Nanobody mutations against a Bacillaceae Rieske domain-containing protein

The target, a Rieske domain-containing protein from Bacillaceae (possibly one domain of it): MSEMKKLGNIKDLIEGELFTYFVDNSSIAVTKIGESVFAIENLCSHAKCNLDEGLIEEETVVCPCHGAVFDLHTGDPLNPPATKPIKIFQVSISGEELYIKL

The starting binder, a 123-residue nanobody: QVQLQESGGGLVQAGGSLRLTCALSERISSFKRLGWFRQPPGKEREFVASLLVFIDYAHYTDSVKGRFTISRDNAENTLYLQMNSLKTEDTAVYYCAAILRGSGSPPNQYSYWGQGTQVTVSS

The predicted pose of the binder on its target:
């Protein structure tokens, strides 16, 4: 049965900064933008670069290595050189607690 | 093993300037993020500014944008916070903080902190 995993408290997040969590052998980068929380795999699909060292611009992430841009809602690449999406994860908020479904 | 030490705090008149310094025990390239936080009297610690080390990009909380500048000196392993046009609301203990690159450990947020330096802005 698929189950939600507890990540932590929303107070641990800083607007527009990616914070990396290790859950069930997955490296997951999480950010808060306004009232929305986004979770993506931390590894860029184009190169073995960590996205949590890159830039959040609006609701996208820019890979620090070659400037690939990914949509935080869908994981889709928005420009070359990336051609494959990154995995996104559903996050739910209960009170101040964050949960993720892998 | 990672140590951060703030200095440069003090008493300053409103409208004045201060420059805070954070000495790092590791090369700046060892960190993926460096930041400044502050704790105003009787309030929780709050975010002020951060530096994404790899791409050399700065973020600021809205209340300090345009007045504060985060910067670094790689040769001196030092992080700075230049604070201009200070307001009484900027009175707080200021902390520098860091996230190491390549960490596989559970801490997924700023894990290393300095001891803080007091900034007091008088009217």
């Amino acid at each position: 049965m698929s189950e939600m995993k507890k990540l932590g408290n929303i107070k641990d997040l800083i607007e527009g900064e990616l914070f990396t969590y290790f859950v069930d052998n997955s490296s997951i980068a999480v950010t808060k933008i306004g009232e929305s929380v986004f979770a993506i795999e931390n590894l860029c699909s184009h190169a073995k670069c960590n996205l949590d060292e890159g830039l959040i611009e609006e609701e996208t992430v820019v890979c620090p290595c070659h400037g690939a841009v990914f949509d935080l809602h869908t994981g889709d690449p928005l420009n070359p050189p990336a051609t494959k999406p990154i995995k996104i994860f559903q996050v739910s908020i209960s009170g101040e607690e964050l949960y993720i479904k892998l | 093993q990672v140590q951060l030490q703030e200095s440069g705090g003090g008493l300053v008149q409103a409208g004045g300037s201060l420059r805070l310094t954070c000495a790092l025990s590791e090369r700046i390239s060892s960190f993926k993020r460096l930041g400044w936080f502050r704790q105003p009297p009787g309030k929780e610690r709050e975010f002020v500014a951060s530096l994404l080390v790899f791409i050399d990009y700065a973020h600021y909380t809205d209340s300090v944008k345009g007045r504060f500048t985060i910067s670094r000196d790689n040769a001196e392993n030092t992080l700075y916070l230049q604070m201009n046009s200070l307001k009484t609301e900027d009175t707080a203990v200021y902390y520098c903080a860091a996230i190491l690159r390549g960490s596989g450990s559970p801490p997924n947020q700023y894990s290393y902190w300095g001891q803080g330096t007091q900034v007091t802005v008088s009217s």

The site mixes acidic and hydrophobic surface. The nanobody's CDR1 faces target E17, D52 and E53, while CDR2 reaches target E17, G54, L55 and P64. CDR3 lies along the target strand carrying F19, T20 and Y21, and framework residues F37 and F47 cover target I14.

Numbering runs sequentially along each chain and follows no antibody scheme. Target residues are marked as such, and all others are the binder's. Every structure and outcome here comes from computation, with nothing measured.

1. The mutant I55M/P107G/Q109F alters CDR2 and CDR3. I55 rests on target G54, L55 and P64, Q109 lies against target D12 and F19, and P107 has no lasting contact. Set against the starting design, its predicted affinity comes out ahead. M55 keeps the same partners, G107 stays free, and F109 extends its packing to target Y21. A phenyl ring plausibly suits this aromatic patch, though no single mutation can be credited. All three are carried forward.

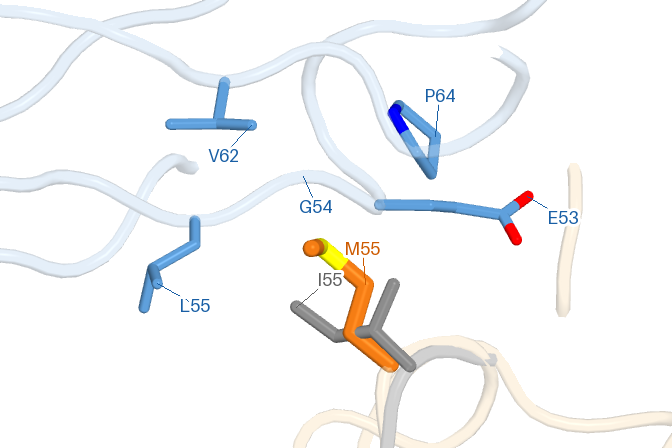
I55M near target G54, L55, V62 and P64, with the old side chain gray, the new one orange and target residues blue. These views use one predicted model apiece and draw its polar contacts as dashes; the text goes by what most predictions agree on, which may be fewer bonds.

2. R33V replaces a CDR1 arginine that forms a salt bridge with target E17 and hydrogen-bonds to the backbone of target L18 and D52. As a variant of the best design so far, it is predicted to be a far weaker binder. The model finds no reliable placement for it. Short, nonpolar valine cannot reproduce these bonds, which probably anchor the nanobody across separate stretches of the target. R33 stays.

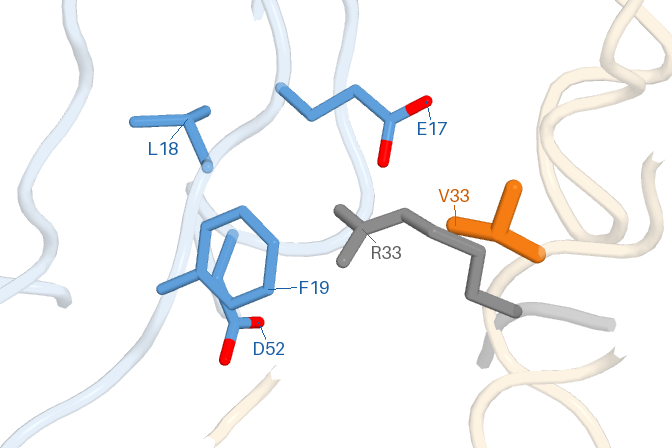
R33V with target E17, L18, F19 and D52.

3. L52N changes a CDR2 leucine that sits against target L55. If it is made, the binder is expected to bind worse. N52 hydrogen-bonds to the backbone of target E53 and G54, and Y110 gains contact with target I14. However, K32 stops packing against target D52, and S105 loses a backbone hydrogen bond to target T20. The new polar bonds apparently do not repay the lost hydrophobic contact, and L52 is kept.

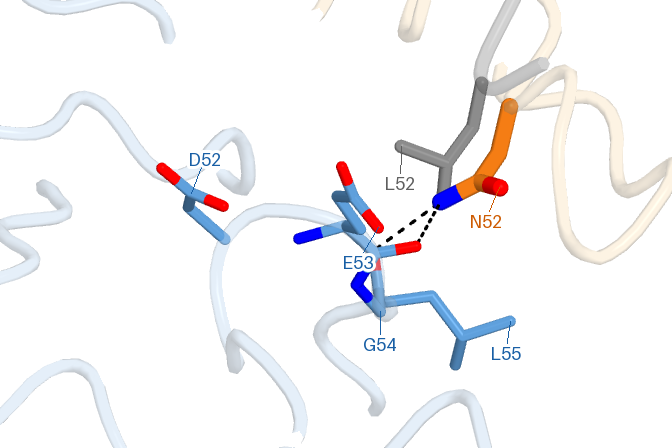
L52N with target D52, E53, G54 and L55.

4. R101Q removes the charge from a CDR3 residue paired with target E53. The modelled complex is likely far looser than with the best design so far. Q101 only grazes target E53, the backbone bond to target T20 passes from S105 to N108, and some packing is added elsewhere. Losing the salt bridge is the probable cost, since glutamine is polar but neutral. R101 stays.

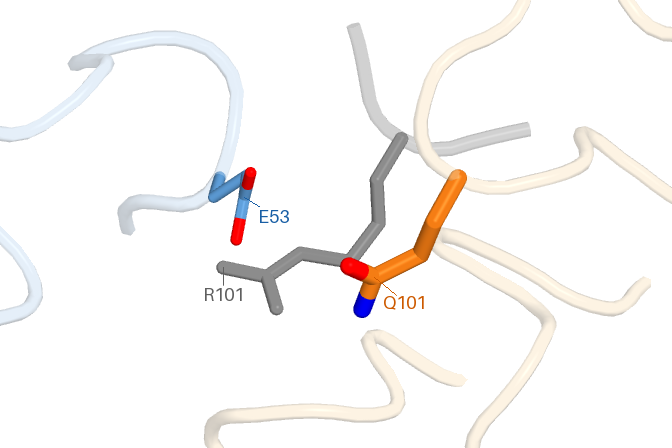
R101Q with target E53.

5. Y57D puts an acid in place of a CDR2 tyrosine lying on target L55. Modelled in complex with the target, this mutant is seemingly a weaker binder. D57 still touches target L55, but R33 loses its hydrogen bonds to the target backbone and M55 leaves target G54. Extra negative charge beside an acidic surface may unsettle the wider interface. The mutation is dropped.

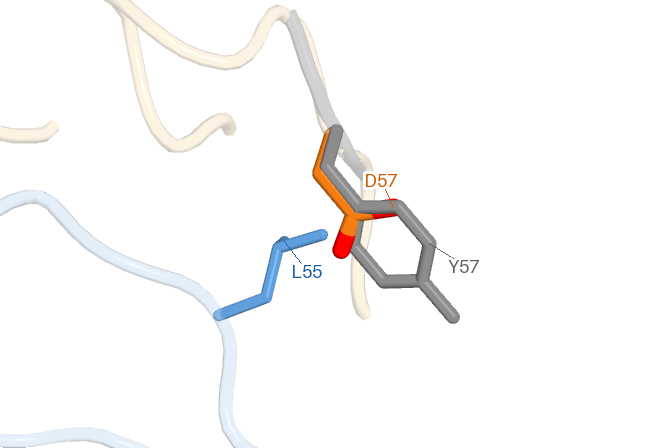
Y57D with target L55.

6. Y57F/S103G takes the hydroxyl off the same tyrosine and removes a CDR3 side chain that brushes target T20, F22 and D52. The pair is of note because it impairs predicted binding. F57 remains on target L55, and G103 has no lasting contact. N108 and Y110 gain packing, while K32, I99 and S105 each give some contact up. Glycine may loosen CDR3, but this mutant cannot separate the two effects. Neither mutation is kept.

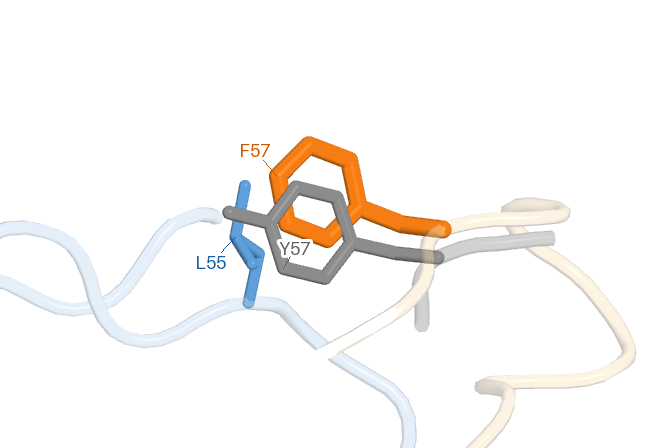
Y57F with target L55.

7. S50L replaces a small CDR2 residue that hydrogen-bonds to target E17. Its computed affinity comes out far behind that of the best design so far, and no dependable bound structure emerges. Leucine would put a hydrocarbon beside the carboxylate while offering it no hydrogen bond, which is a likely source of the penalty. S50 stays.

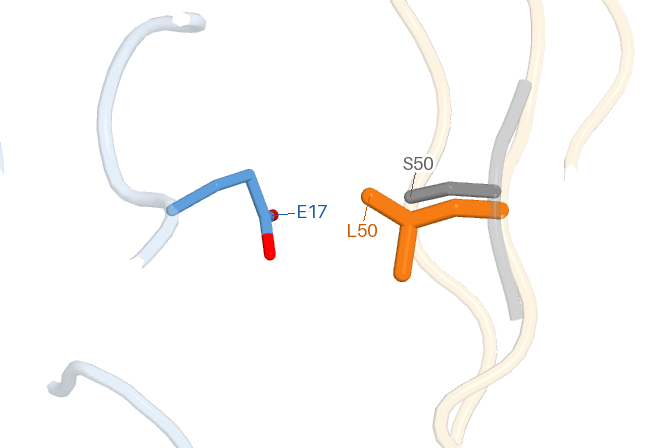
S50L with target E17.

8. F54L/L100G changes F54, which leans on target P64, and L100, which makes no persistent target contact. As a variant of the best design so far, it is predicted to be a stronger binder. L54 still meets target P64, and G100 stays off the target. N108 takes over the backbone bond to target T20 from S105, while K32 and F109 lose packing against target D52 and D12, respectively. These contacts do not explain the gain. Both mutations are carried forward.

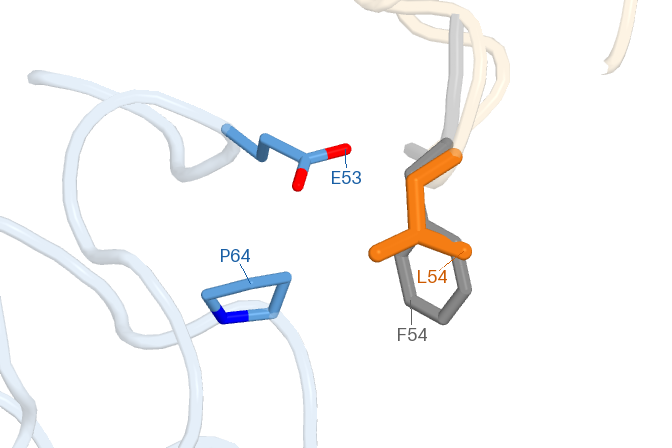
F54L with target E53 and P64.

9. S50Y puts a large aromatic residue where serine bonds to target E17. With this mutation, the binder is expected to bind worse. Y50 presses against target E17 without the hydrogen bond, and K32 and Y110 gain some packing. A large residue can evidently fit in the model, so the missing polar bond is a likelier cause than size alone. S50 is retained.

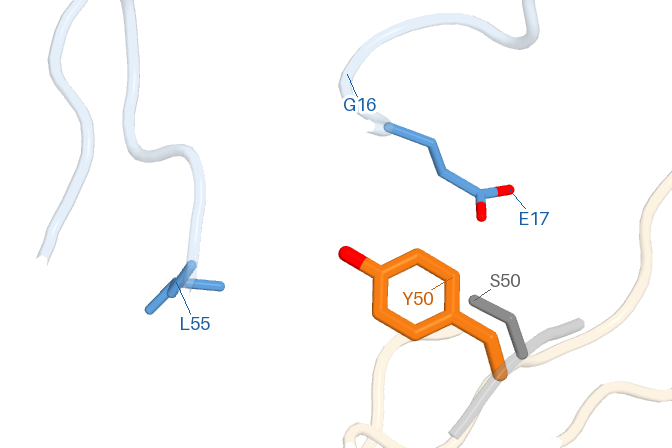
S50Y with target G16, E17 and L55.

10. K32I/Y57D/Y110W touches every CDR. K32 forms a salt bridge with target D52 and lies against target E53, Y57 rests on target L55, and Y110 bonds to target E17 while contacting target F19. The predicted complex is far looser than with the best design so far, and its geometry is uncertain. Y57D was already unfavorable alone, and losing the lysine's charge and Y110's hydroxyl may add to that. All three are discarded.

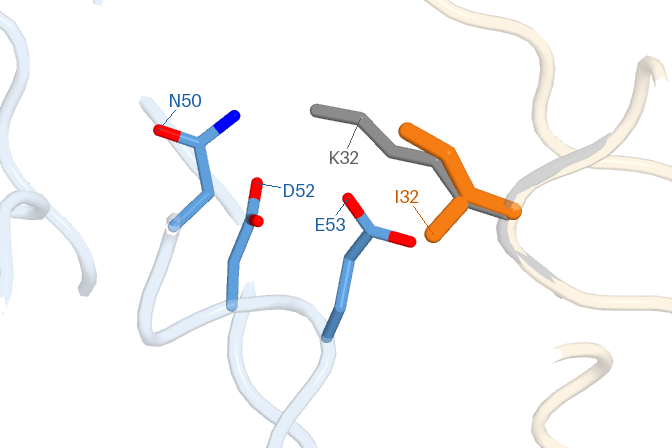
K32I laid onto the earlier design's pose, with target N50, D52 and E53.

11. Y57F, this time alone, again alters the tyrosine on target L55. In the modelled complex, it is seemingly no different as a binder. F57 keeps the contact, suggesting that the hydroxyl contributes little. This also points to S103G as the liability in mutant 6, although the background has changed since then. Y57 stays.

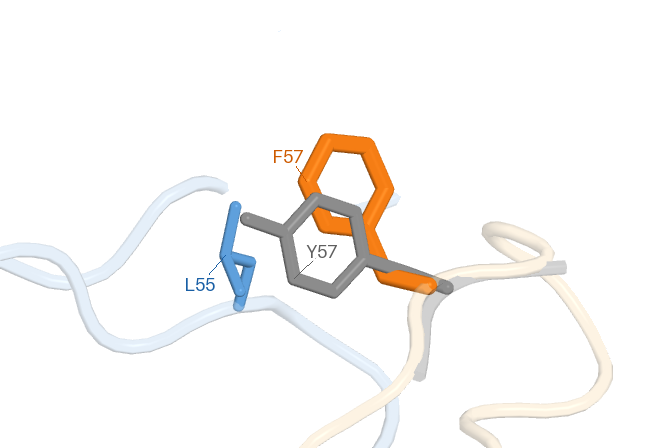
Y57F beside target L55.

12. S50N/L52N/N108K changes the serine bonded to target E17, the leucine on target L55, and N108, which meets target T20 through packing and a backbone hydrogen bond. The combination severely impairs predicted binding. No trustworthy pose is available to show new contacts. L52N was unfavorable by itself and probably contributes, but the shares of the other mutations are unknown. None is kept.

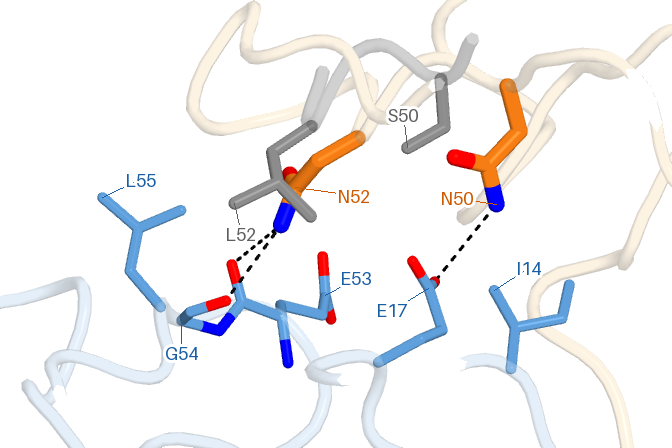
L52N and S50N with target I14, E17, E53, G54 and L55.

13. S50R/R101G/S105Y alters S50, bonded to target E17, R101, paired with target E53, and S105, which skims target F22. Set against the best design so far, its predicted affinity comes out about even. R50 forms a salt bridge with target E17 and a hydrogen bond to the backbone of target G16. G101 and Y105 have no stable contacts, and N108 loses its backbone bond to target T20. Given the cost of R101Q, the new arginine may be compensating for the one removed, though it is not tested alone. The mutant is not adopted.

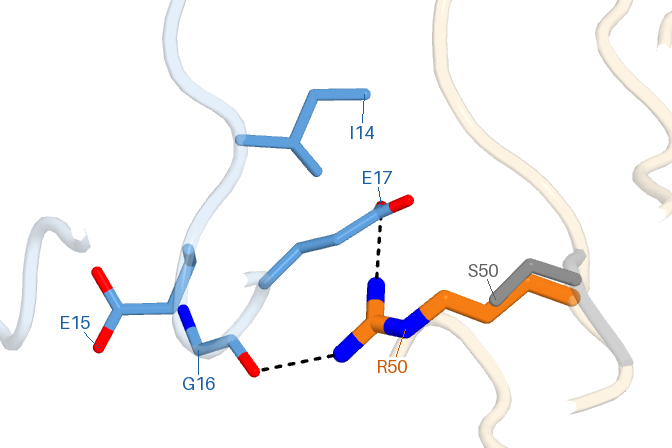
S50R with target I14, E15, G16 and E17.

14. Y57R gives a positive charge to the position resting on target L55. As a variant of the best design so far, it is a stronger binder in the prediction. R57 preserves that contact and adds a salt bridge with target E57. Nearby, H59 gains a hydrogen bond to the backbone of target E15 and packs against target E17. Arginine likely suits the spot because its long stem can cover the leucine while its tip reaches the acid. That reading fits aspartate faring worse and phenylalanine making no difference. Y57R is carried forward.

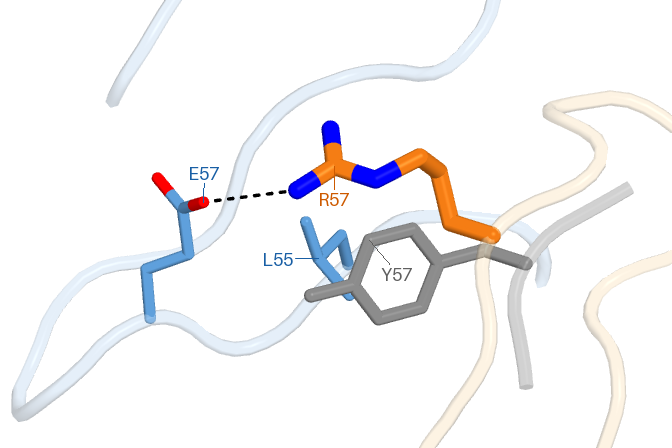
Y57R with target L55 and E57.

15. S50D/N108T changes the serine bonded to target E17 and N108, which now lies against target F22. If both mutations are made, the binder is expected to bind far worse. The model cannot place it with confidence. Repulsion between D50 and target E17 is a plausible cause, although an effect of T108 cannot be excluded. Both are dropped.

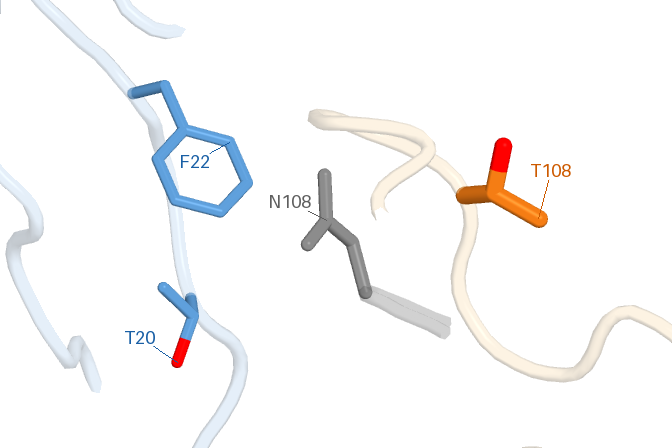
N108T laid onto the earlier design's pose, with target T20 and F22.

16. I99L swaps a CDR3 residue on target F19 for its isomer. The computed complex is likely about as tight as with the best design so far. L99 still contacts target F19. R33 gains packing against target E17 and P106 against target Y21, while N108 leaves target F22. Either branched hydrophobic side chain seems adequate here, and I99 stays.

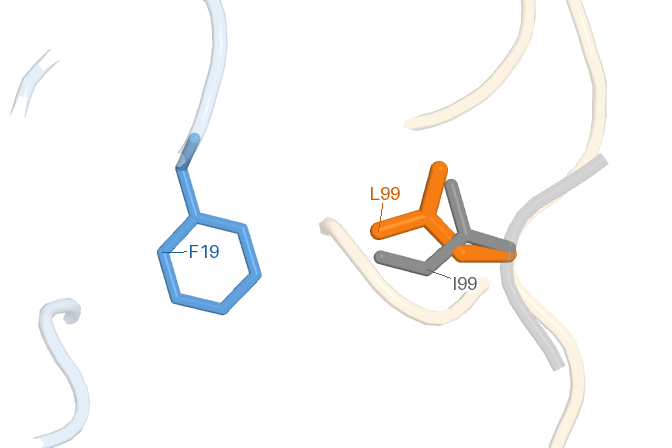
I99L with target F19.

17. L54A/I99A shortens the side chains covering target P64 and F19, respectively. Modelled with the target, this mutant is seemingly a much weaker binder and has no well-defined pose. Alanine is probably too short to maintain one or both hydrophobic contacts, but the pair does not reveal which matters more. Neither mutation is kept.

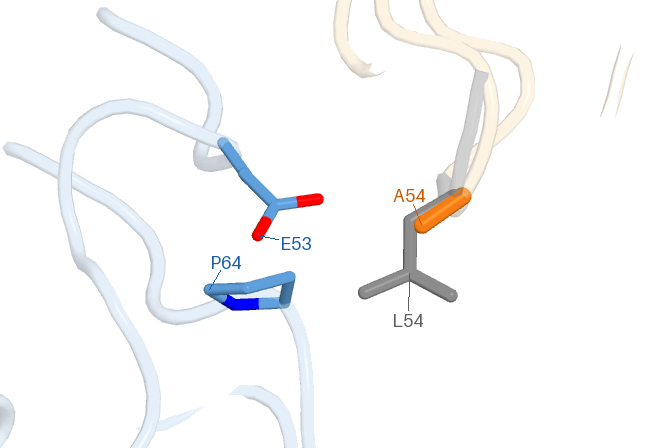
L54A laid onto the earlier design's pose, with target E53 and P64.

18. S50I/R101K/F109Y changes the partners of target E17 and E53, along with the ring that lies on target D12, F19 and Y21. The set sharply reduces predicted binding and leaves the bound arrangement unresolved. K101 retains a positive charge and Y109 a ring, whereas I50 cannot hydrogen-bond through its side chain. By analogy with S50L, S50I is the leading suspect, though it is not isolated. The set is discarded.

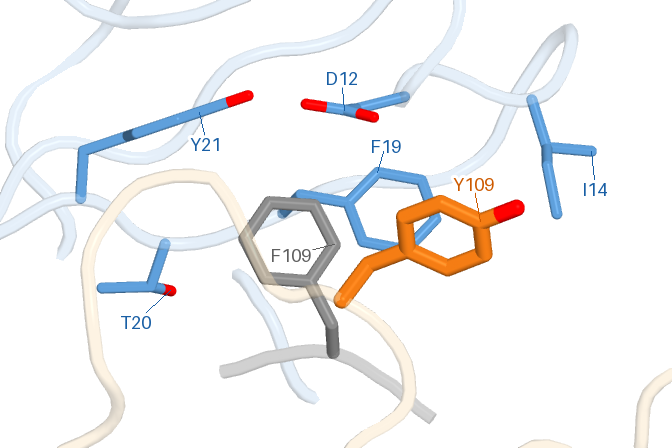
F109Y with target D12, I14, F19, T20 and Y21.

19. R33Y/R57G/I99L replaces R33, which holds target E17 and the backbone of target L18 and D52, R57, which spans target L55 and E57, and I99, on target F19. Its computed affinity comes out far behind that of the best design so far, with no credible pose. Since I99L alone was neutral, the loss of one or both arginines is the likely reason. None is adopted.

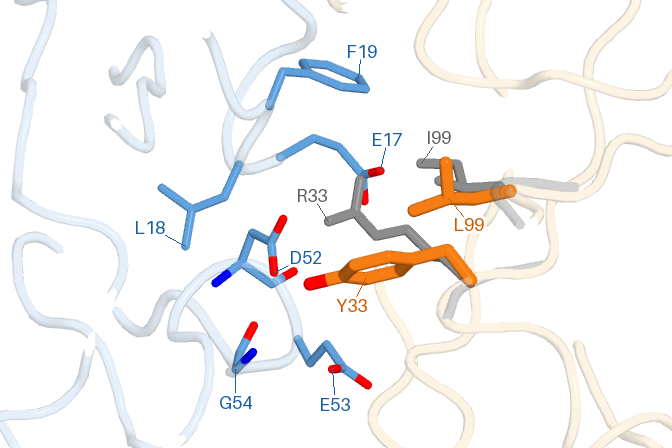
R33Y and I99L laid onto the earlier design's pose, with target E17, L18, F19 and D52.

The best design overall is mutant 14, which carries F54L/I55M/Y57R/L100G/P107G/Q109F. It is predicted to bind far better than the starting design, and its interface is modelled with confidence.

Its sequence: QVQLQESGGGLVQAGGSLRLTCALSERISSFKRLGWFRQPPGKEREFVASLLVLMDRAHYTDSVKGRFTISRDNAENTLYLQMNSLKTEDTAVYYCAAIGRGSGSPGNFYSYWGQGTQVTVSS

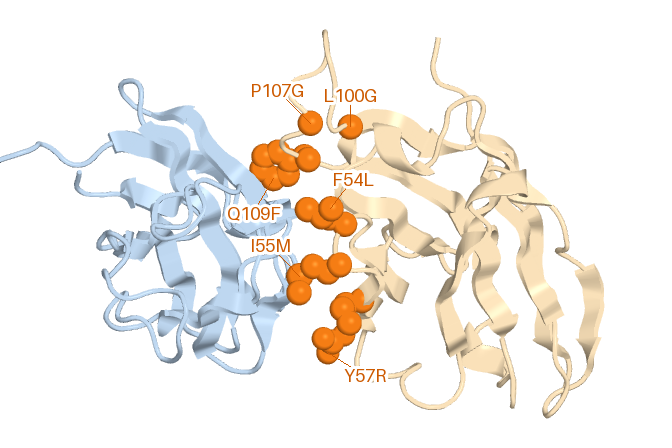
The whole final complex, with the target pale blue, the binder pale orange and side chains that differ from the start as orange spheres.

The predictions favor a binder that meets this target's acids with positive charges and hydrogen-bond donors. Target E17 is the hub, engaged by R33, S50, H59 and Y110. Around it, K32 pairs with target D52, R101 with target E53, and R57 with target E57. Single mutations support arginine at binder positions 33, 57 and 101, while K32 and Y110 are changed only in combination. Position 50 favors a side chain that bonds to target E17, which serine does and arginine may also do.

Between the charges, the predictions favor hydrophobic cover. F37 and F47 lie on target I14, and L52, L54 and M55 share the patch around target L55 and P64. Isoleucine or leucine at binder position 99 suits target F19, with F109 spanning target F19 and Y21. The glycines at 100 and 107 arrive alongside other mutations, so their own value is unknown.

The changes to avoid, by these predictions, are an acid at binder position 57 and probably at 50, a side chain at 50 that gives up the bond to target E17, asparagine in place of L52, trimming both 54 and 99 to alanine, and removing an interface arginine without a compensating contact.